The target is a kinase from Bacillales, possibly a single domain of the full protein. Its site is a largely helical surface bordered by a strand and a loop, and the binder is a 113-residue nanobody (VHH).

Target sequence: MKLGIMCGMPLSGKSTYAKMLQDQGWVRVSLDDIRLALHGEIYKAEAEPLVWESAELMVKSLLKSGHNVIVDTTNRTRERRKRWIRVAKEFGLTLKIYYVDTDYKTCKERNKPLKRLSQDVLKQIYNEFQTPTPDEGKIIKVN

Starting binder sequence: DVQLQASGGGSVQAGGSLRLSCVASQNVSSLKAIGWYRQVPGSQRERVALIMGVVILYAGSVEGRFTISRDNAKNSIYLQMNNLKPEDSAVYYCRALLDRIYWGQGTQVTVSS

The two are predicted to dock like this:
């Protein structure tokens, strides 16, 4: 069994790559799907602890059943990635970090027609983004 | 599209039990999530119980009294509701997530004092 996480900006193509792994037999755990399942909104701050705890429980159960699991969310900071590093360690795995290095300008252009995020929010996410480092796991650059 | 058909509502005195059923038009195990929501007139629908893979979640107000279960052979989920209280009175909806959210028609549960 293997544990991977996507790591990339919104609109970077990370979900496209995660779905590709799903087509190869990986089980995709999408935090957006969990949000839709729990409350149906894009984001609800008071529900986020439950979203992340639910995601962790799902990942651990799938790993115990012998599945390869890909976690599909931005995982944009070291702090956010620490959860998955801990889970990987619990199962004796090296975390695979599928890093989608799409530049900010491209993500911004993709957002314009979709209007999914305000320009300020997208810029804030970009400014907060922490590139993964080898001490976090095996980095697989996918673009 | 996912079609969902809920049934099993009715009237019961406080302390009683009811069992709701929801039949899906496709394999329940293929859904990303499926569960029960309820609505009192003038309020938002609230989550009662949810199956999301192996994760089962309950609203705090029903935990220990309600049990959600699944029968994959019948493409069905159930909500066993024990020790019913007047505040459990609501329209209960089956809800599924696949490519998007799908709702069933509601079934009325009425709990009298």
């Amino acid at each position: 069994m293997k544990l991977g996480i996507m790591c990339g900006m919104p609109l970077s193509g990370k979900s496209t790559y995660a779905k590709m792994l799903q087509d190869q037999g990986w089980v995709r755990v999408s935090l957006d799907d969990i949000r839709l399942a729990l409350h149906g909104e894009i984001y609800k701050a008071e529900a986020e602890p439950l979203v992340w705890e639910s995601a962790e429980l799902m990942v651990k159960s799938l790993l115990k059943s012998g599945h390869n699991v890909i976690v599909d969310t931005t995982n944009r900071t070291r702090e956010r990635r620490k959860r998955w590093i801990r889970v990987a360690k619990e199962f004796g795995l090296t975390l695979k970090i599928y890093y989608v290095d799409t530049d900010y300008k491209t993500c911004k252009e993709r957002n314009k027609p979709l209007k999914r995020l305000s320009q300020d929010v997208l810029k804030q996410i970009y400014n907060e983004f922490q590139t993964p480092t080898p001490d976090e796991g095996k980095i697989i650059k996918v673009n | 599209d996912v079609q969902l058909q809920a049934s099993g509502g009715g009237s019961v005195q406080a302390g009683g039990s009811l069992r709701l059923s929801c039949v899906a038009s496709q394999n329940v195990s293929s859904l990303k999530a499926i569960g029960w929501y309820r609505q009192v007139p003038g309020s938002q629908r609230e989550r009662v119980a949810l199956i999301m893979g192996v994760v089962i979640l309950y609203a705090g107000s029903v935990e220990g009294r309600f049990t959600i279960s699944r029968d994959n052979a019948k493409n069905s989920i159930y909500l066993q509701m024990n020790n019913l209280k007047p505040e459990d009175s609501a329209v209960y909806y089956c809800r599924a997530l696949l490519d998007r959210i799908y709702w069933g028609q509601g079934t009325q549960v009425t709990v009298s004092s």

Numbering runs sequentially along each chain, not by an antibody scheme. All structures and binding outcomes are computational estimates, and none has been measured.

The site includes target V27 to V29, the stretch from D33 to G40, and a helical face around M58. At the start, binder K32 in CDR1 forms a salt bridge with target D33, while CDR2 covers target I34, A37 and M58. Framework Y37 and R47 join CDR3's R95 in hydrogen bonding to the target backbone from L36 to L38. Each design is compared with the parent sequence, the best so far.

## Design 1: K32P, V55F, I101F

Together, K32P, V55F and I101F probably impair binding severely. In the parent, K32 pairs with target D33, V55 rests on target M58, and I101 grazes target L36 and G40. Proline cannot keep the salt bridge, but no reliable pose emerges to show which change matters. The parent stays.

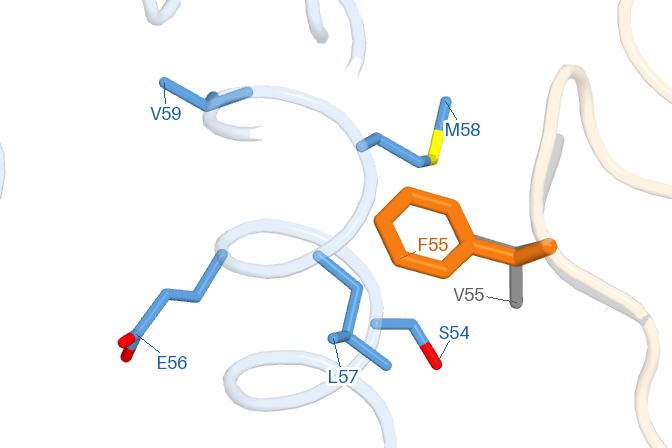
V55F, laid onto the parent's pose, with the old side chain gray, the new one orange, and target residues including S54, L57 and M58 blue. Dashes in these pictures mark polar contacts in a single prediction; only those that persist from model to model count as bonds in the text.

## Design 2: G53L

The binder carrying G53L is predicted to outperform the parent in binding the target. Glycine at this CDR2 position makes no lasting contact, whereas leucine lies against target M58. Binder M52 also gains target A37 and L38, and V54 gains target L62, although binder L57 leaves target L50. Burying more nonpolar surface is the likely benefit. G53L is carried forward.

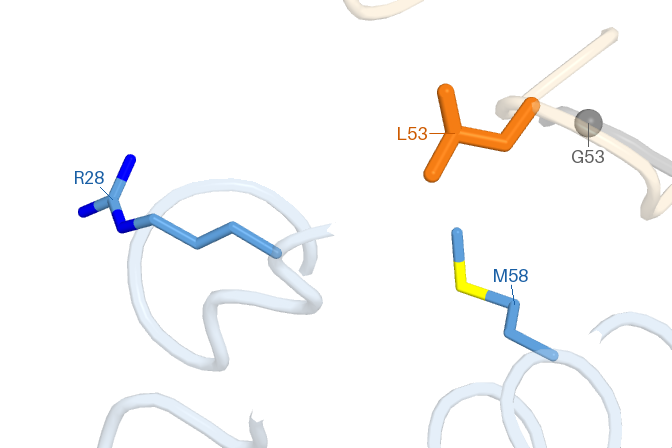
G53L beside target R28 and M58.

## Design 3: A33M, V54T

On this prediction, A33M with V54T would make binding much weaker. The parent's A33, in CDR1, sits against target A37, and V54 against target L62. The variant cannot be placed with confidence. Methionine may crowd a small space, or threonine's hydroxyl may suit its nonpolar neighbor poorly. Neither is kept.

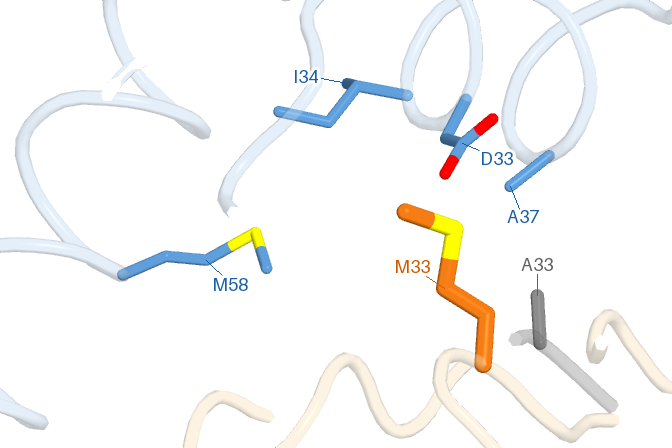
A33M near target D33, I34, A37 and M58.

## Design 4: M52I, L53G

The predicted affinity with M52I and L53G trails far behind the parent's. Beforehand, M52 spans target I34, A37, L38 and M58, with L53 also on M58. Afterward there is no dependable pose. L53G undoes the earlier gain, and branched isoleucine may fit less well than flexible methionine. Both are dropped.

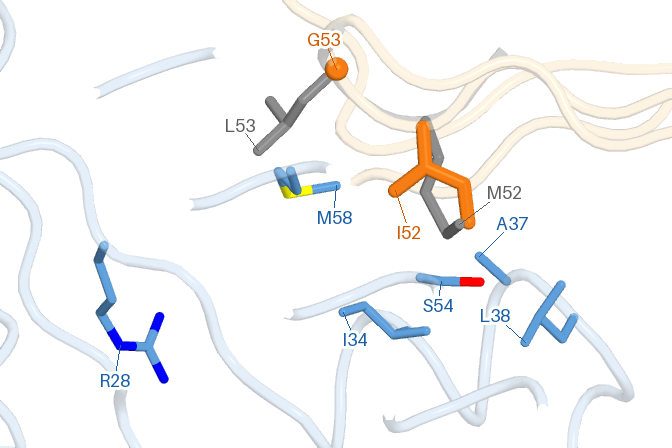
M52I and L53G with target I34, A37, L38 and M58.

## Design 5: R95I, L98K, I101L

For R95I, L98K and I101L, all in CDR3, the computed effect on binding is favorable. I95 gives up arginine's hydrogen bonds to target L36 and A37. Position 98 has no stable contact either way, and L101 skims target L36 and G40 as isoleucine does.

Elsewhere, Y37 gains a hydrogen bond to the target's H39 backbone and M52 reaches target D33, while A33 loses target A37, R47 loses its hydrogen bond, and M52 leaves target L38. These mixed changes do not explain the gain. All three mutations enter the parent sequence.

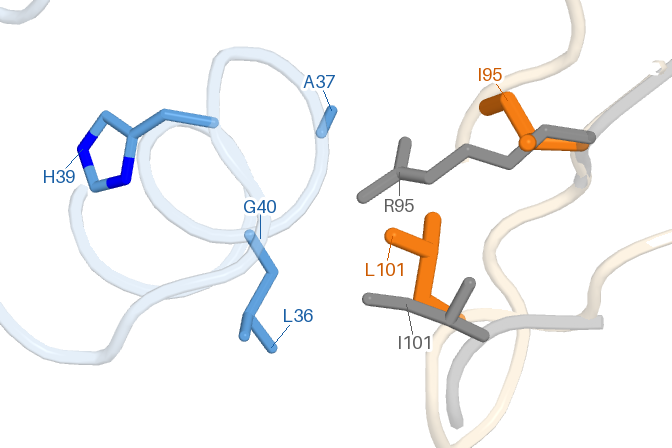
R95I and I101L beside target L36, A37, H39 and G40.

## Design 6: V54G, I95R

In the V54G, I95R variant, modelled binding is stronger than in the parent. R95 recovers its hydrogen bonds to the backbone of target L36 and A37. G54 only brushes target S61, where valine covers S61 and L62. Binder L53 gains target V29, and Y37 loses its bonds to target L38 and H39.

Arginine is a good donor to backbone carbonyls, and glycine may let CDR2 settle, but their contributions are not separated. Both are carried forward.

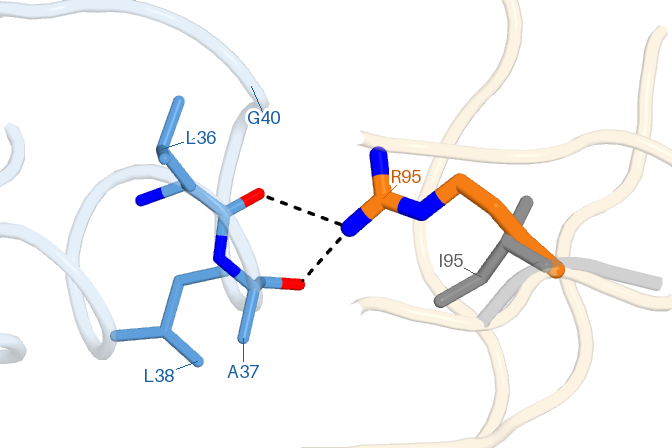
I95R beside target L36, A37, L38 and G40.

## Design 7: V55P, L101F

V55P with L101F probably weakens binding greatly. The parent holds V55 against target M58 and L101 lightly against target L36 and G40, while the variant finds no convincing placement. Proline may distort CDR2, or phenylalanine may be too bulky at the rim. The parent is unchanged.

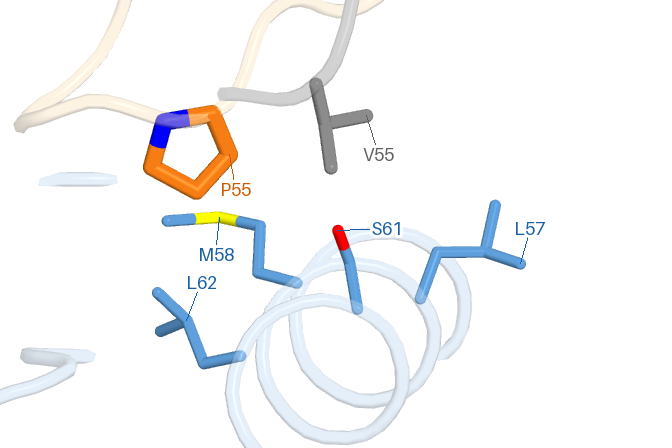
V55P near target L57, M58, S61 and L62.

## Design 8: L53I, L101F

With L53I and L101F, the binder is expected to bind far less well than the parent. L53 ordinarily bridges target V29 and M58, with L101 at the interface edge, but the new contacts are uncertain. Isoleucine branches nearer the backbone and may spoil that bridge, though F101 could equally be responsible. Neither is retained.

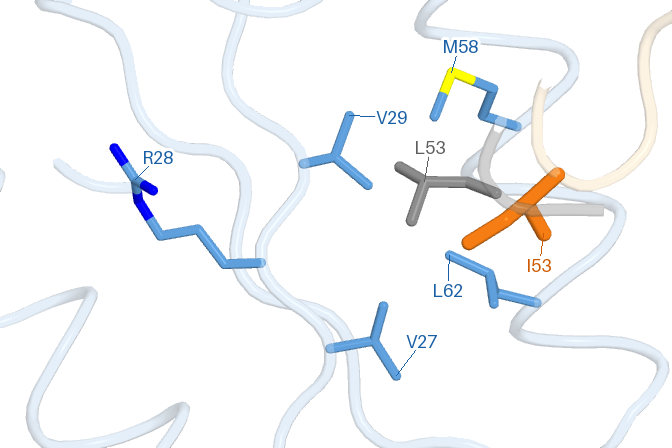
L53I among target V27, V29, M58 and L62.

## Design 9: L53N, L57I, R95Y

As modelled, L53N, L57I and R95Y would make binding much weaker. N53 trades target V29 and M58 for V27. Binder I57 meets target L57, replacing faint contacts with target L38, S54 and M58. Y95 lies against target A37 and keeps that backbone bond but loses the one to L36, and binder Y37 loses its bond to target A37. Poorer nonpolar cover and lost hydrogen bonds plausibly outweigh the additions. The parent stands.

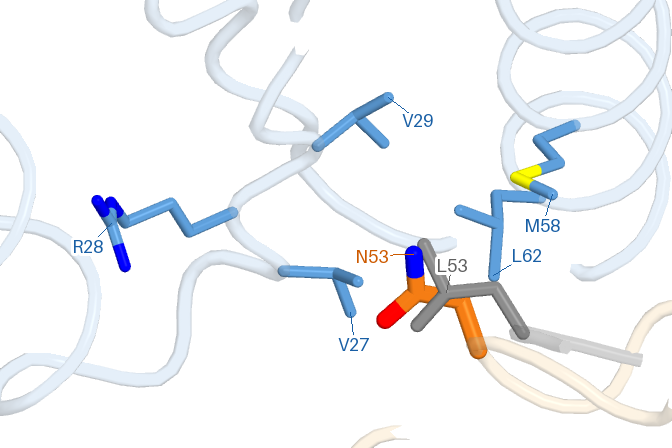
L53N near target V27, V29 and M58.

## Design 10: M52I, G54V, V55L

The computed affinity conferred by M52I, G54V and V55L falls far below the parent's. I52 keeps target I34, A37 and M58 but loses D33. V54 moves from a light touch on target S61 to M58 and L62, and L55 adds target S54 and L57 to M58. R95 gains packing against target A37, yet L53 loses target V29. The extra bulk may shift CDR2 out of its preferred fit, so more contact need not help. All are discarded.

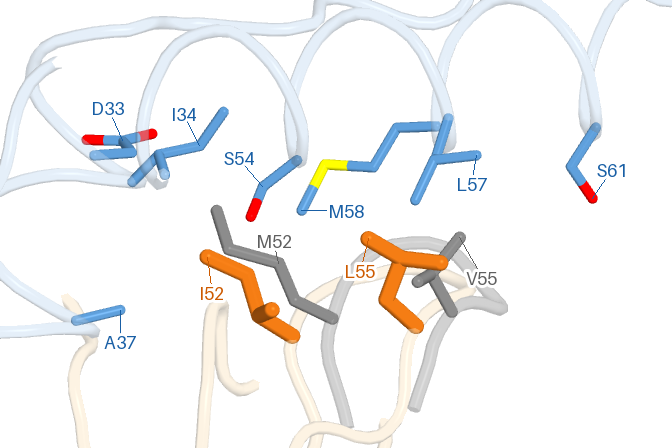
M52I and V55L with target D33, I34, S54, L57 and M58.

## Design 11: L50G

For L50G, the predicted effect on binding is strongly unfavorable. This CDR2 leucine covers target A37 and L38, whereas glycine holds no contact, and binder L53 also loses target M58. The side chain appears both to bury target surface and to support the loop's placement. The parent keeps L50.

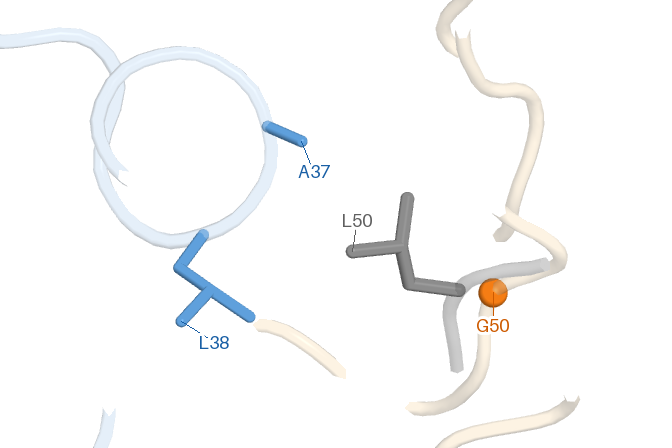
L50G opposite target A37 and L38.

## Design 12: K32V, L53F, L57E

In the K32V, L53F, L57E variant, binding is predicted to be far weaker than in the parent. No trustworthy pose results. Valine cannot form lysine's salt bridge to target D33, phenylalanine may overfill the space by target V29 and M58, and glutamate brings charge near target L38 and M58. Any could contribute, and none is kept.

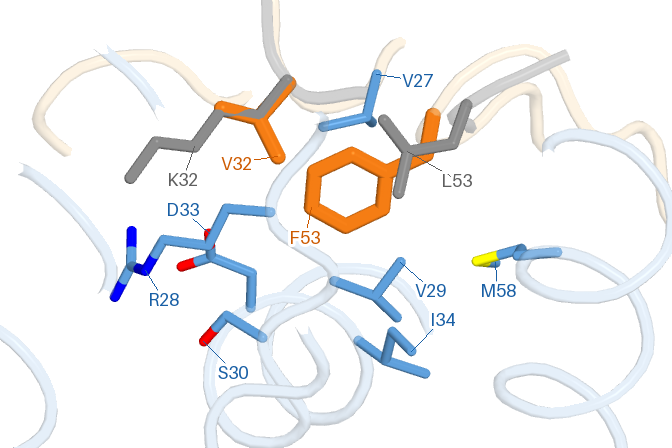
L53F and K32V, laid onto the parent's pose, near target R28, V29, D33 and M58.

## Design 13: L53F, R95E, L101F

L53F, R95E and L101F probably impair binding heavily. The bound arrangement is unresolved. Glutamate cannot donate arginine's hydrogen bonds to target L36 and A37, and the rings may fit poorly where L53 meets target V29 and M58 and L101 skirts target G40. The parent remains.

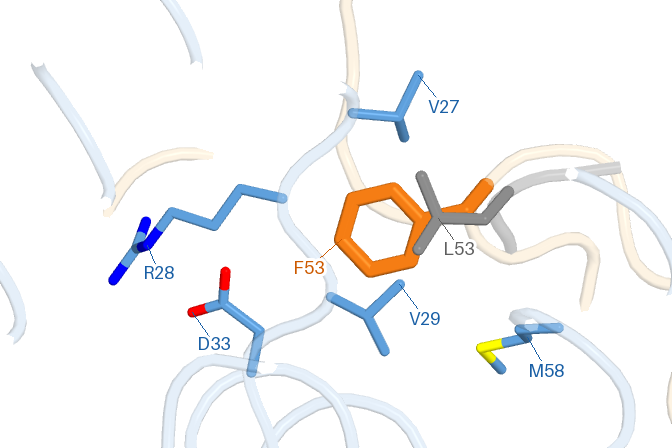
L53F, laid onto the parent's pose, beside target V27, V29 and M58.

## Design 14: L53R, L57N, L97S

The binder carrying L53R, L57N and L97S falls far short of the parent in predicted binding. Polar side chains replace leucines facing target V29 and M58 (position 53), grazing target L38, S54 and M58 (57), and covering target D33 and L36 (97). Lost hydrophobic packing is a reasonable inference, though no secure pose confirms it. These are set aside.

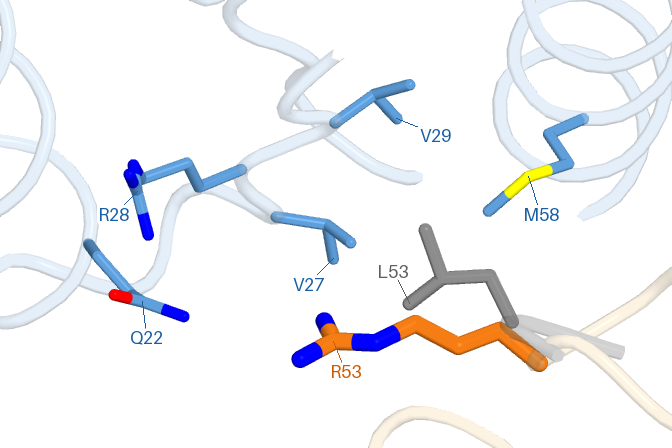
L53R near target V27, R28, V29 and M58.

## Design 15: L50N

On this prediction, L50N would make binding weaker. Leucine's packing against target A37 and L38 shrinks to a glancing contact with A37. Asparagine is similarly shaped but polar, suggesting, alongside L50G, that this spot needs nonpolar bulk. Leucine stays.

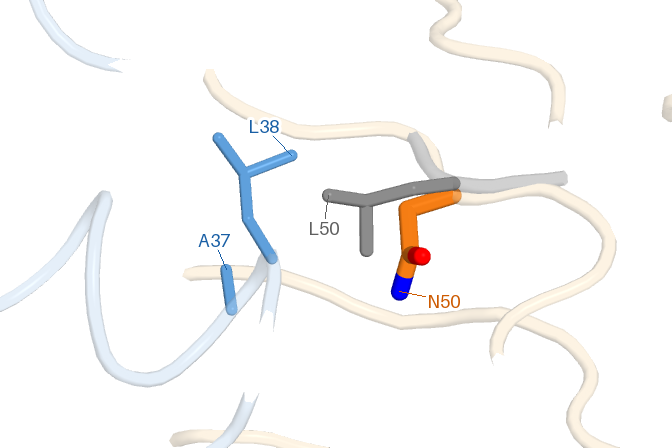
L50N opposite target A37 and L38.

## Design 16: L50I, G54K, R95K

The expected affinity with L50I, G54K and R95K trails the parent's. I50 still covers target A37 and L38, and K54 brushes target H67 instead of S61. K95 bonds to the backbone of target L36 but no longer A37, which binder M52 also loses. Lysine may bridge the backbone less well than arginine's broad guanidinium group, but it is not tested alone. The parent is retained.

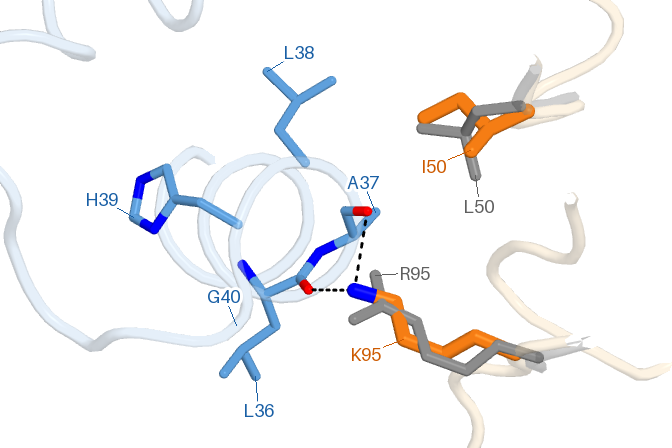
R95K and L50I beside target L36, A37 and L38.

## The resulting binder

Design 6 is the best overall, differing from the start by G53L, V54G, L98K and I101L. It is predicted to bind far better than the starting sequence, with a confidently modelled interface.

Final sequence: DVQLQASGGGSVQAGGSLRLSCVASQNVSSLKAIGWYRQVPGSQRERVALIMLGVILYAGSVEGRFTISRDNAKNSIYLQMNNLKPEDSAVYYCRALKDRLYWGQGTQVTVSS

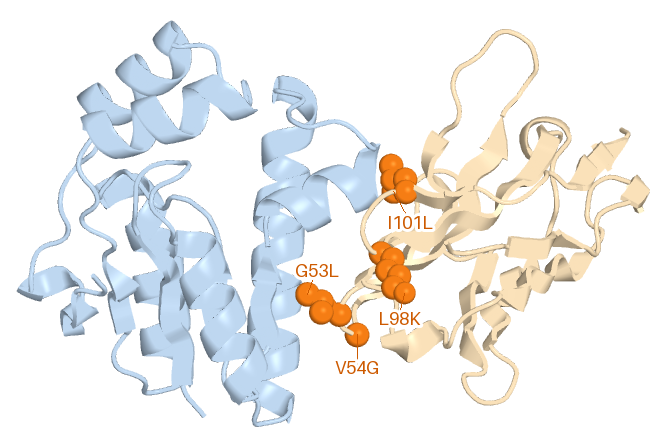
The final complex, with the target pale blue, the binder pale orange, and side chains differing from the start as orange spheres.

The predictions favor a nonpolar CDR2 of moderate bulk. Single mutations give the clearest support to leucine at binder position 50, over target A37 and L38, and at 53, by target V29 and M58. Flexible M52 and compact V55 complete the patch, with glycine accommodated at 54.

Around it, positively charged K32 pairs with target D33, nonpolar L97 covers target D33 and L36, and Y37 and R95 hydrogen bond to the target backbone. Arginine suits position 95, though one design improves without it.

The predictions disfavor glycine or asparagine at binder position 50. Less certainly, because these changes come only in combinations, they also argue against replacing K32, isoleucine at 52, polar, aromatic or β-branched residues at 53, proline or larger side chains at 55, and phenylalanine at 101.